# Varying a two-helix minibinder against a sigma factor

The target is an RNA polymerase sigma factor from Desulfobulbaceae, or possibly one domain of it.

Target sequence: MHPTDKEIVREVLAGKKQRFAEIVTRYQQPVFNLMLRSTRDEYDAADLTQEVFCKAYKKLATYRPEFSLFSWLYTLAINVANDWGRSQARAHRRLQALKYGDLNSTIITFGNNDTEAREREKMLEAALAQLQTETREILILRYRHEQPVRDVASAFKMTESAVKMRVKRGLEQLQKILSEMNDHVR

Starting binder sequence: MTKEELKAQLEMAELVFKAEERIYNIIREFKEYKDSMTPEQREEYMRQYLLYKIQFQTLLKIYDLMVEES

Computed backbone of the complex, before any changes:
Amino acid sequence: MHPTDKEIVREVLAGKKQRFAEIVTRYQQPVFNLMLRSTRDEYDAADLTQEVFCKAYKKLATYRPEFSLFSWLYTLAINVANDWGRSQARAHRRLQALKYGDLNSTIITFGNNDTEAREREKMLEAALAQLQTETREILILRYRHEQPVRDVASAFKMTESAVKMRVKRGLEQLQKILSEMNDHVR
Amino acid sequence: MTKEELKAQLEMAELVFKAEERIYNIIREFKEYKDSMTPEQREEYMRQYLLYKIQFQTLLKIYDLMVEES
Repeated sequence: MHPTDKEIVREVLAGKKQRFAEIVTRYQQPVFNLMLRSTRDEYDAADLTQEVFCKAYKKLATYRPEFSLFSWLYTLAINVANDWGRSQARAHRRLQALKYGDLNSTIITFGNNDTEAREREKMLEAALAQLQTETREILILRYRHEQPVRDVASAFKMTESAVKMRVKRGLEQLQKILSEMNDHVR
Repeated sequence: MTKEELKAQLEMAELVFKAEERIYNIIREFKEYKDSMTPEQREEYMRQYLLYKIQFQTLLKIYDLMVEES
């Protein structure tokens, strides 16, 4: 959590709306990464990322400053991705997303000893991709972005108990998927 | 429109201009050095181009929303 988020939001709501550009700059990468995971296409992901920030700008007054701005923004992103997924149920363009995924995976090839780590990361990303979108993104919020359970619960309008249960079930599903992948690779 | 609203719109327009300038700088640098780049370097430039294009288009849409509100 960035310590200046509350001040930026306060200033935007008070009329210094140009300061919203700081929120876009700060959070566009994780929002884009979420959209790329959901769409598997960089151009669709770019369009949806723009939609998220436009919606965040319009709904900014509903953000409660005692909670994480990033967690709040993330739930808007999940809702946008889910709406997009429903409209695309008949036609999913997975092939275009694979090209972008290959580009991202090449960033990890620094150093001679990174081959095993690269393969482990690819397996984890593939396993995460098999989870339901909300479950996957709750896990990412909790463990990659280190958002407290209370902030995730507030953002998703869930109890902390429900978040903990979703995390537990998500980790169990992920472990099962990873176990099955290792059995195939041997 | 209030003086404060006009000031915010002018400042946002400047941020949109700066975001667009970053895109042109990336394109210019790519054109200048493309023949000496590895395939991996070219991919990195394309990734940076995409990220700054997203930033520019997002700020431009928010600027349009600010104008509509005033």

All structures and changes in binding described here are computed, and none has been checked by experiment.

## Polar contacts and the flank by target Leu103

The first variant combines Arg47Asp and Lys61Arg in the binder's helix 2, and its predicted affinity is higher. Lys61 rests against target Cys54. Arginine, with its longer reach and broad charged tip, keeps that contact while adding a salt bridge to target Asp47 and a hydrogen bond to target Gln50. Binder position 47 goes from grazing target Gln29 to making no steady contact. Arg61 is the likelier source of the gain, though neither change is tested alone. This variant becomes the parent sequence.

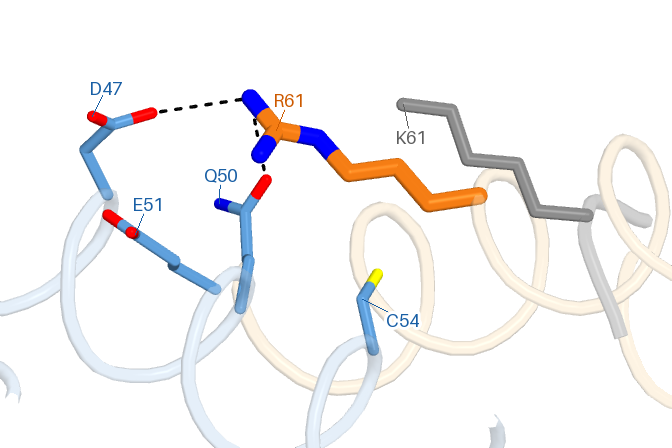
Lys61Arg beside target Asp47, Gln50, Glu51 and Cys54, with the old side chain gray, the new one orange and target residues blue. These views use one predicted model apiece and draw its polar contacts as dashes; only those that persist from model to model count as bonds in the text.

Glu11Gln with Met46Val underperforms in silico. In helix 1, Gln11 keeps glutamate's hydrogen bond to target Gln18. Val46 trades methionine's contact with target Leu103 for target Ile107 and Gly111. A short, branched side chain may suit this spot less well, but the contacts offer no clear explanation.

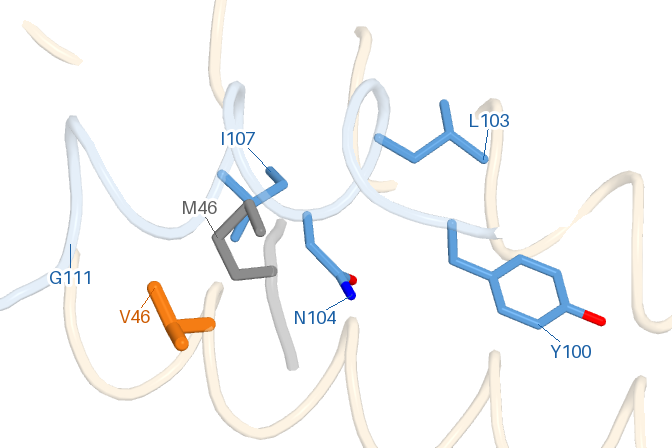
Met46Val with target Tyr100, Leu103, Asn104, Ile107 and Gly111.

Leu15Asn with Met46Phe is predicted to diminish binding sharply. No reliable complex emerges, so only the old contacts can guide us: Leu15 brushes target Gln18 and Ala21, and Met46 lies against target Leu103. Asparagine is a poor helix former, and a rigid ring may not fit where flexible methionine does.

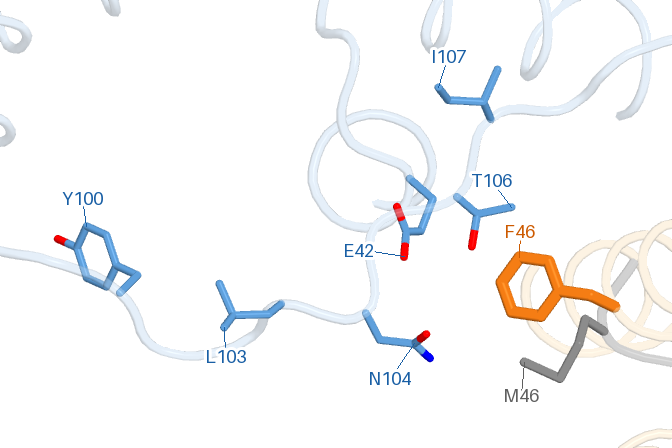
Met46Phe amid target Glu42, Tyr100, Leu103 and Ile107.

Together, Tyr49Ile, Leu51Val, Lys53Glu and Glu69Arg lower predicted affinity. Ile49 cannot make tyrosine's hydrogen bonds to the backbone of target Lys99 and Tyr100, and Val51 no longer packs against target Gln28. Reversing the charge at 69 removes a salt bridge to target Lys17 and a hydrogen bond to target Tyr57. Glu53 gains a salt bridge to target Lys99, but this apparently cannot offset the losses.

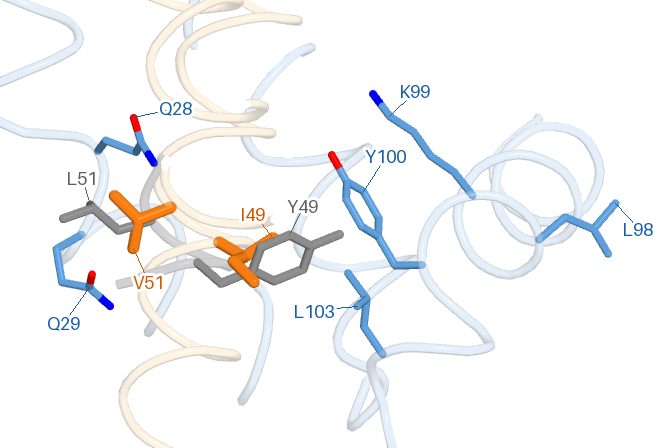
Tyr49Ile and Leu51Val with target Gln28, Gln29, Lys99, Tyr100 and Leu103.

## Beside target Phe32 and Gln28

Arg42Val with Leu50Val is predicted to be harmless, with no clear gain. Val50 meets target Phe32 just as leucine does, suggesting that a smaller hydrophobic side chain suffices. Val42 reaches target Phe110, where arginine has no steady partner. The parent sequence stays the same.

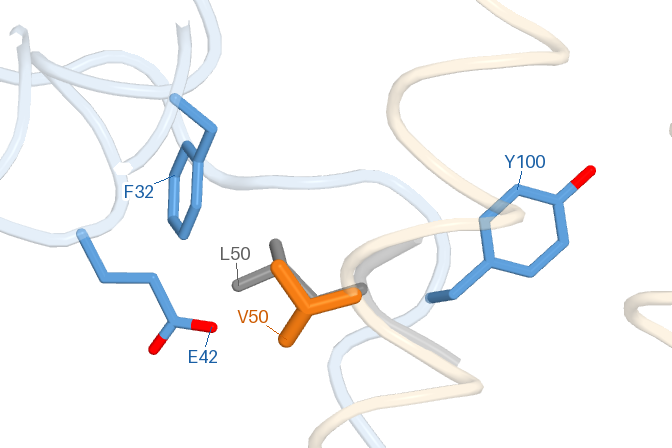
Leu50Val near target Phe32, Glu42 and Tyr100.

Predicted affinity is also about level for Leu51His with Gln55Ser, which is not carried forward. His51 swaps leucine's packing for hydrogen bonds to target Gln28 and Gln29, while the short Ser55 gives up glutamine's bond to target Thr25. These effects may cancel. Binder Arg61 also loses its salt bridge, so that bridge seems dispensable here.

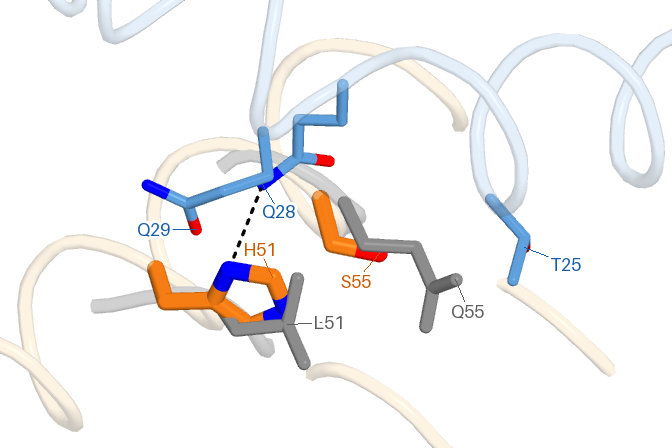
Leu51His and Gln55Ser facing target Thr25, Gln28 and Gln29.

## The central face of helix 2

Met46Val with Ile62Trp is predicted to be very harmful, and the binder cannot be placed with confidence. In the parent sequence, Ile62 nestles against target Phe20 and Tyr57, where tryptophan may be too bulky. Val46 appears in an earlier, milder loss, which casts suspicion on Trp62 without isolating it.

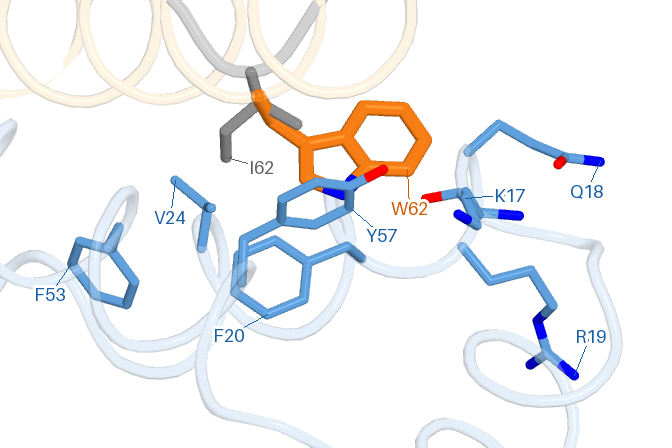
Ile62Trp, overlaid on the earlier pose, near target Phe20, Val24, Phe53 and Tyr57.

A variant carrying Glu11Ser, Tyr49Trp, Ile54Lys and Thr58Gln underperforms badly in silico, leaving no trustworthy pose. Ile54 normally sits against target Phe32, Ala46 and Thr49, and Thr58 against target Val24, Gln50 and Phe53. Long polar side chains would plausibly be costly on this largely nonpolar surface. The other changes also disturb hydrogen-bonding positions of the binder.

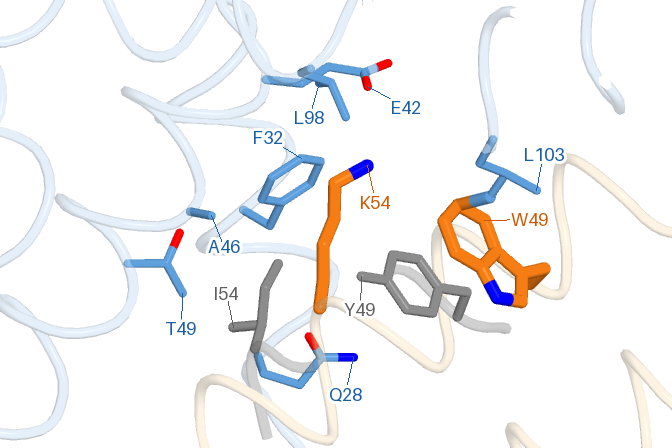
Ile54Lys and Tyr49Trp with target Gln28, Phe32, Ala46, Thr49 and Leu103.

With Glu11Asn, Met12Ile, Phe30His and Gln57Ala, predicted affinity is much lower, and the binding mode is unresolved. Alanine cannot reproduce Gln57's hydrogen bond to target Gln50. The helix 1 changes alter side chains that meet target Gln18, Ala21 and Leu103, so the cause could lie in either helix.

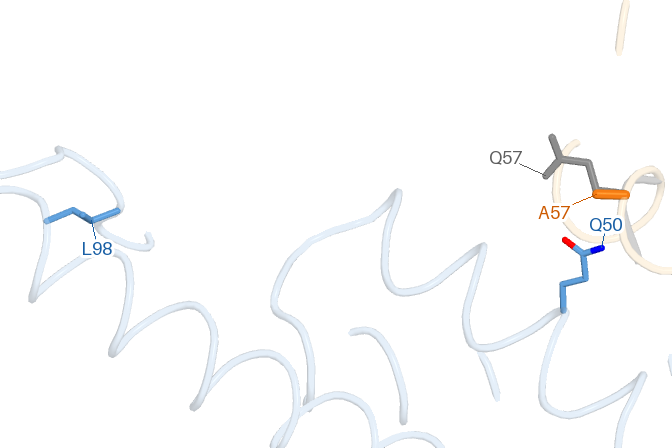
Gln57Ala beside target Gln50 and Leu98.

## The two ends of the interface

Met12Thr, Tyr49Trp, Leu50Met and Glu69Asp are predicted to diminish binding greatly. Thr12 only skims target Gln18, losing methionine's packing there and on target Ala21. Trp49 holds none of tyrosine's contacts. Asp69 keeps the negative charge but hardly reaches target Lys17 or Tyr57, suggesting that length matters too. Met50 retains target Phe32 and adds Glu42, so it looks the least likely culprit.

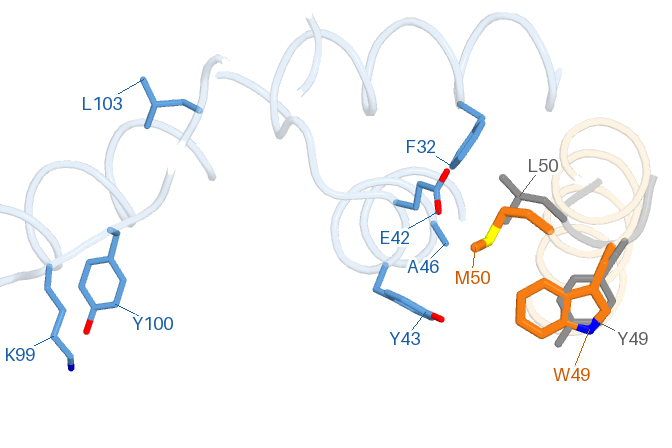
Leu50Met and Tyr49Trp with target Phe32, Glu42, Lys99, Tyr100 and Leu103.

The combination of Met46Ile, Lys53Asn, Leu59Gln and Leu65Gly falls far behind in silico and yields no dependable complex. Leu59 ordinarily covers target Ala21 and Val24, while Leu65 lies across target Cys54, Tyr57 and Lys58. Glutamine makes the first contact polar, and glycine removes the second and tends to loosen helices.

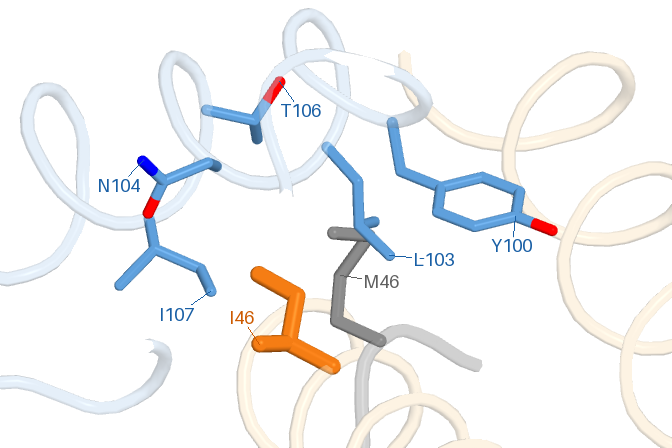
Met46Ile near target Tyr100, Leu103, Thr106 and Ile107.

Predicted affinity drops steeply with Leu15His, Leu51Ser, Arg61Asn and Met66Glu, and no convincing pose is found. Asparagine lacks the charge and reach that Arg61 uses at target Asp47 and Gln50. Ser51 and Glu66 replace hydrophobic side chains that lean on target Gln28 and on target Lys17 and Tyr57, respectively. These losses may add up.

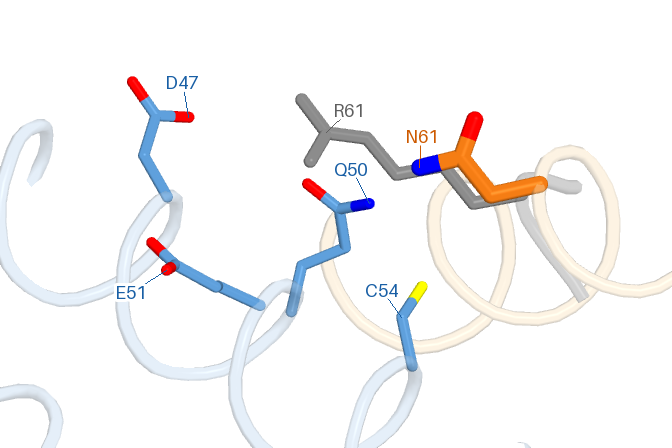
Arg61Asn opposite target Asp47, Gln50, Glu51 and Cys54.

Met12Ile, Phe30Asn, Leu65His and Glu69Leu are predicted to be strongly harmful, again without a settled binding mode. Leu69 can form neither glutamate's salt bridge to target Lys17 nor its hydrogen bond to target Tyr57, and His65 brings polarity to the neighboring leucine contact. The helix 1 changes may contribute too.

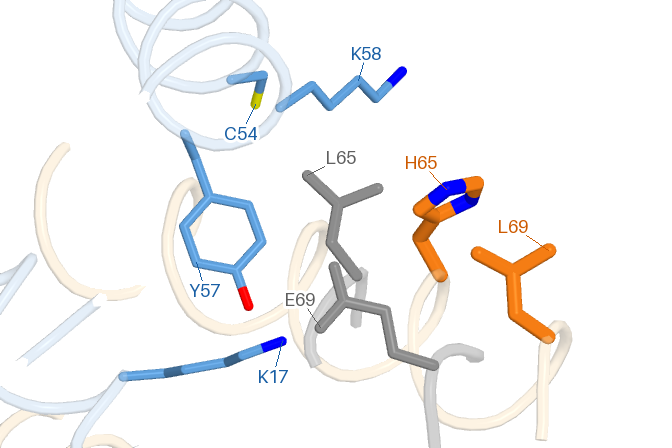
Leu65His and Glu69Leu, overlaid on the earlier pose, with target Lys17, Cys54, Tyr57 and Lys58.

Pairing Phe30Asn with Lys53Phe gives far lower predicted affinity and no credible placement. Lys53 has only slight contact with target Leu98 and Tyr100, whereas Phe30 presses on target Leu103. Losing that ring could weaken the contact or the binder's own fold, although Phe53 cannot be cleared.

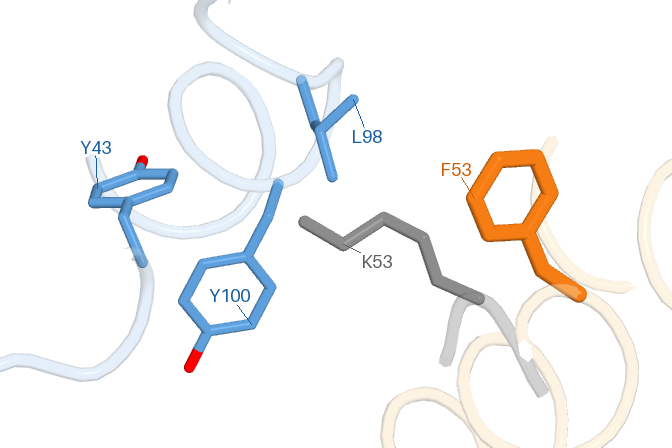
Lys53Phe, overlaid on the earlier pose, near target Tyr43, Leu98 and Tyr100.

Leu51Phe, Leu59Phe, Ile62Val and Leu65Tyr underperform in silico as a set. The new side chains keep most of the old partners, although Tyr65 loses target Cys54. The whole binder shifts, however, and helix 1 gains contacts with target Leu103 and Ile108. Binder Gln57 loses its hydrogen bond to target Gln50, and binder Thr58 leaves target Phe53. Larger rings may be pushing helix 2 out of register.

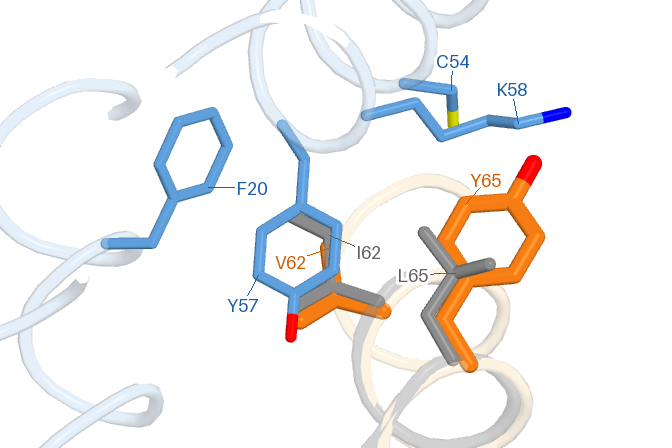
Leu65Tyr and Ile62Val, with the old binder overlaid on the new pose, by target Phe20, Cys54, Tyr57 and Lys58.

## Around binder positions 50 and 55

Glu4Gln, Glu44Arg, Leu50Tyr and Gln55Tyr are predicted to boost binding. Where Glu4 has no steady partner, Gln4 hydrogen-bonds to the backbone of target Ala14 and touches target Gly15; an amide can donate to a backbone carbonyl, which a carboxylate cannot. Tyr55 exchanges the hydrogen bond to target Thr25 for packing across target Val24 and Thr25, plus a backbone hydrogen bond with target Gln28. Tyr50 lies against target Glu42 instead of Phe32, and position 44 still makes no steady contact. The added contacts plausibly help, but no single change can take the credit. This becomes the parent sequence.

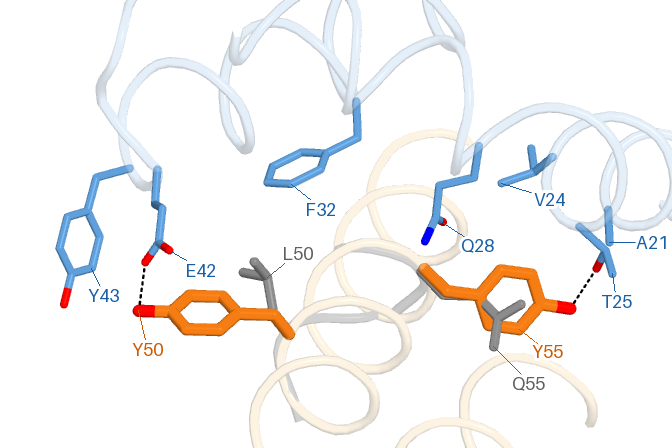
Gln55Tyr and Leu50Tyr with target Val24, Thr25, Gln28, Phe32 and Glu42.

For Glu11Pro, Tyr50Leu, Ile54Leu and Gln57Asn, predicted affinity is much lower. Pro11 loses the hydrogen bond to target Gln18 and probably distorts helix 1, as binder Gln4 also slips off target Gly15. The shorter Leu50 and Asn57 scarcely reach target Glu42 and Gln50, respectively. Leu54 keeps all of isoleucine's partners, so the contacts point mainly to the other changes.

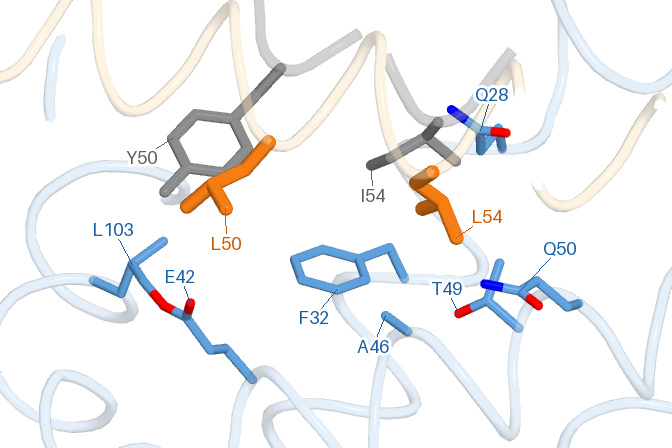
Ile54Leu and Tyr50Leu with target Phe32, Glu42, Ala46, Thr49 and Gln50.

Leu51Met, Tyr55Lys, Arg61Lys and Leu65Gln are predicted to be very harmful, and the complex cannot be modelled reliably. Lys55 removes the ring lying over target Val24 and Thr25, and Gln65 puts an amide where leucine meets target Cys54, Tyr57 and Lys58. These seem likelier causes than the conservative Met51 or Lys61, a residue the starting design accommodates.

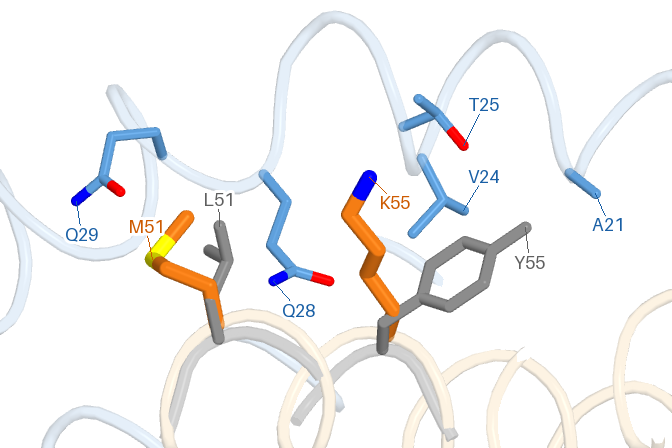
Tyr55Lys and Leu51Met, overlaid on the earlier pose, near target Val24, Thr25, Gln28 and Gln29.

## The assembled interface

The best design carries Glu4Gln, Glu44Arg, Arg47Asp, Leu50Tyr, Gln55Tyr and Lys61Arg. Its interface is modelled with confidence, and its predicted affinity is far higher than the starting design's.

Final binder sequence: MTKQELKAQLEMAELVFKAEERIYNIIREFKEYKDSMTPEQRERYMDQYYLYKIYFQTLLRIYDLMVEES

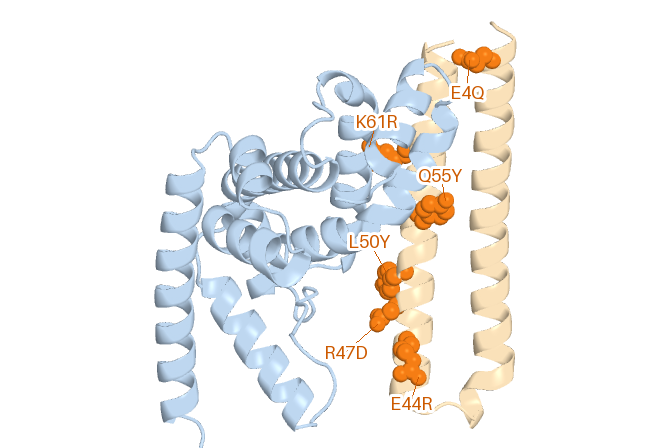
The whole final complex, with the target pale blue, the binder pale orange and side chains that differ from the start as orange spheres.

The predictions favor a binder whose helix 2 presents a stripe of modestly sized, largely nonpolar side chains. Ile54 meets target Phe32, Ala46 and Thr49; Thr58 and Leu59 cover target Ala21, Val24 and Phe53; and Ile62, Leu65 and Met66 gather around target Tyr57. Tyrosines at binder positions 50 and 55 fit alongside this stripe, while position 51 tolerates leucine or histidine.

Around it, the models prefer polar side chains with enough reach: Gln4 for the backbone of target Ala14, Glu11 for target Gln18, Gln57 for target Gln50, and Glu69 for target Lys17 and Tyr57. Arg61 packs against target Gln50 and Cys54, though its salt bridge is absent from the final model.

The predictions disfavor adding charge, polarity or large rings within the stripe, shortening the polar contacts, and placing proline or glycine in the helices. Variants that replace binder Met12, Phe30, Met46 or Tyr49 also consistently fare worse. Since every variant combines changes, each of these preferences remains an inference.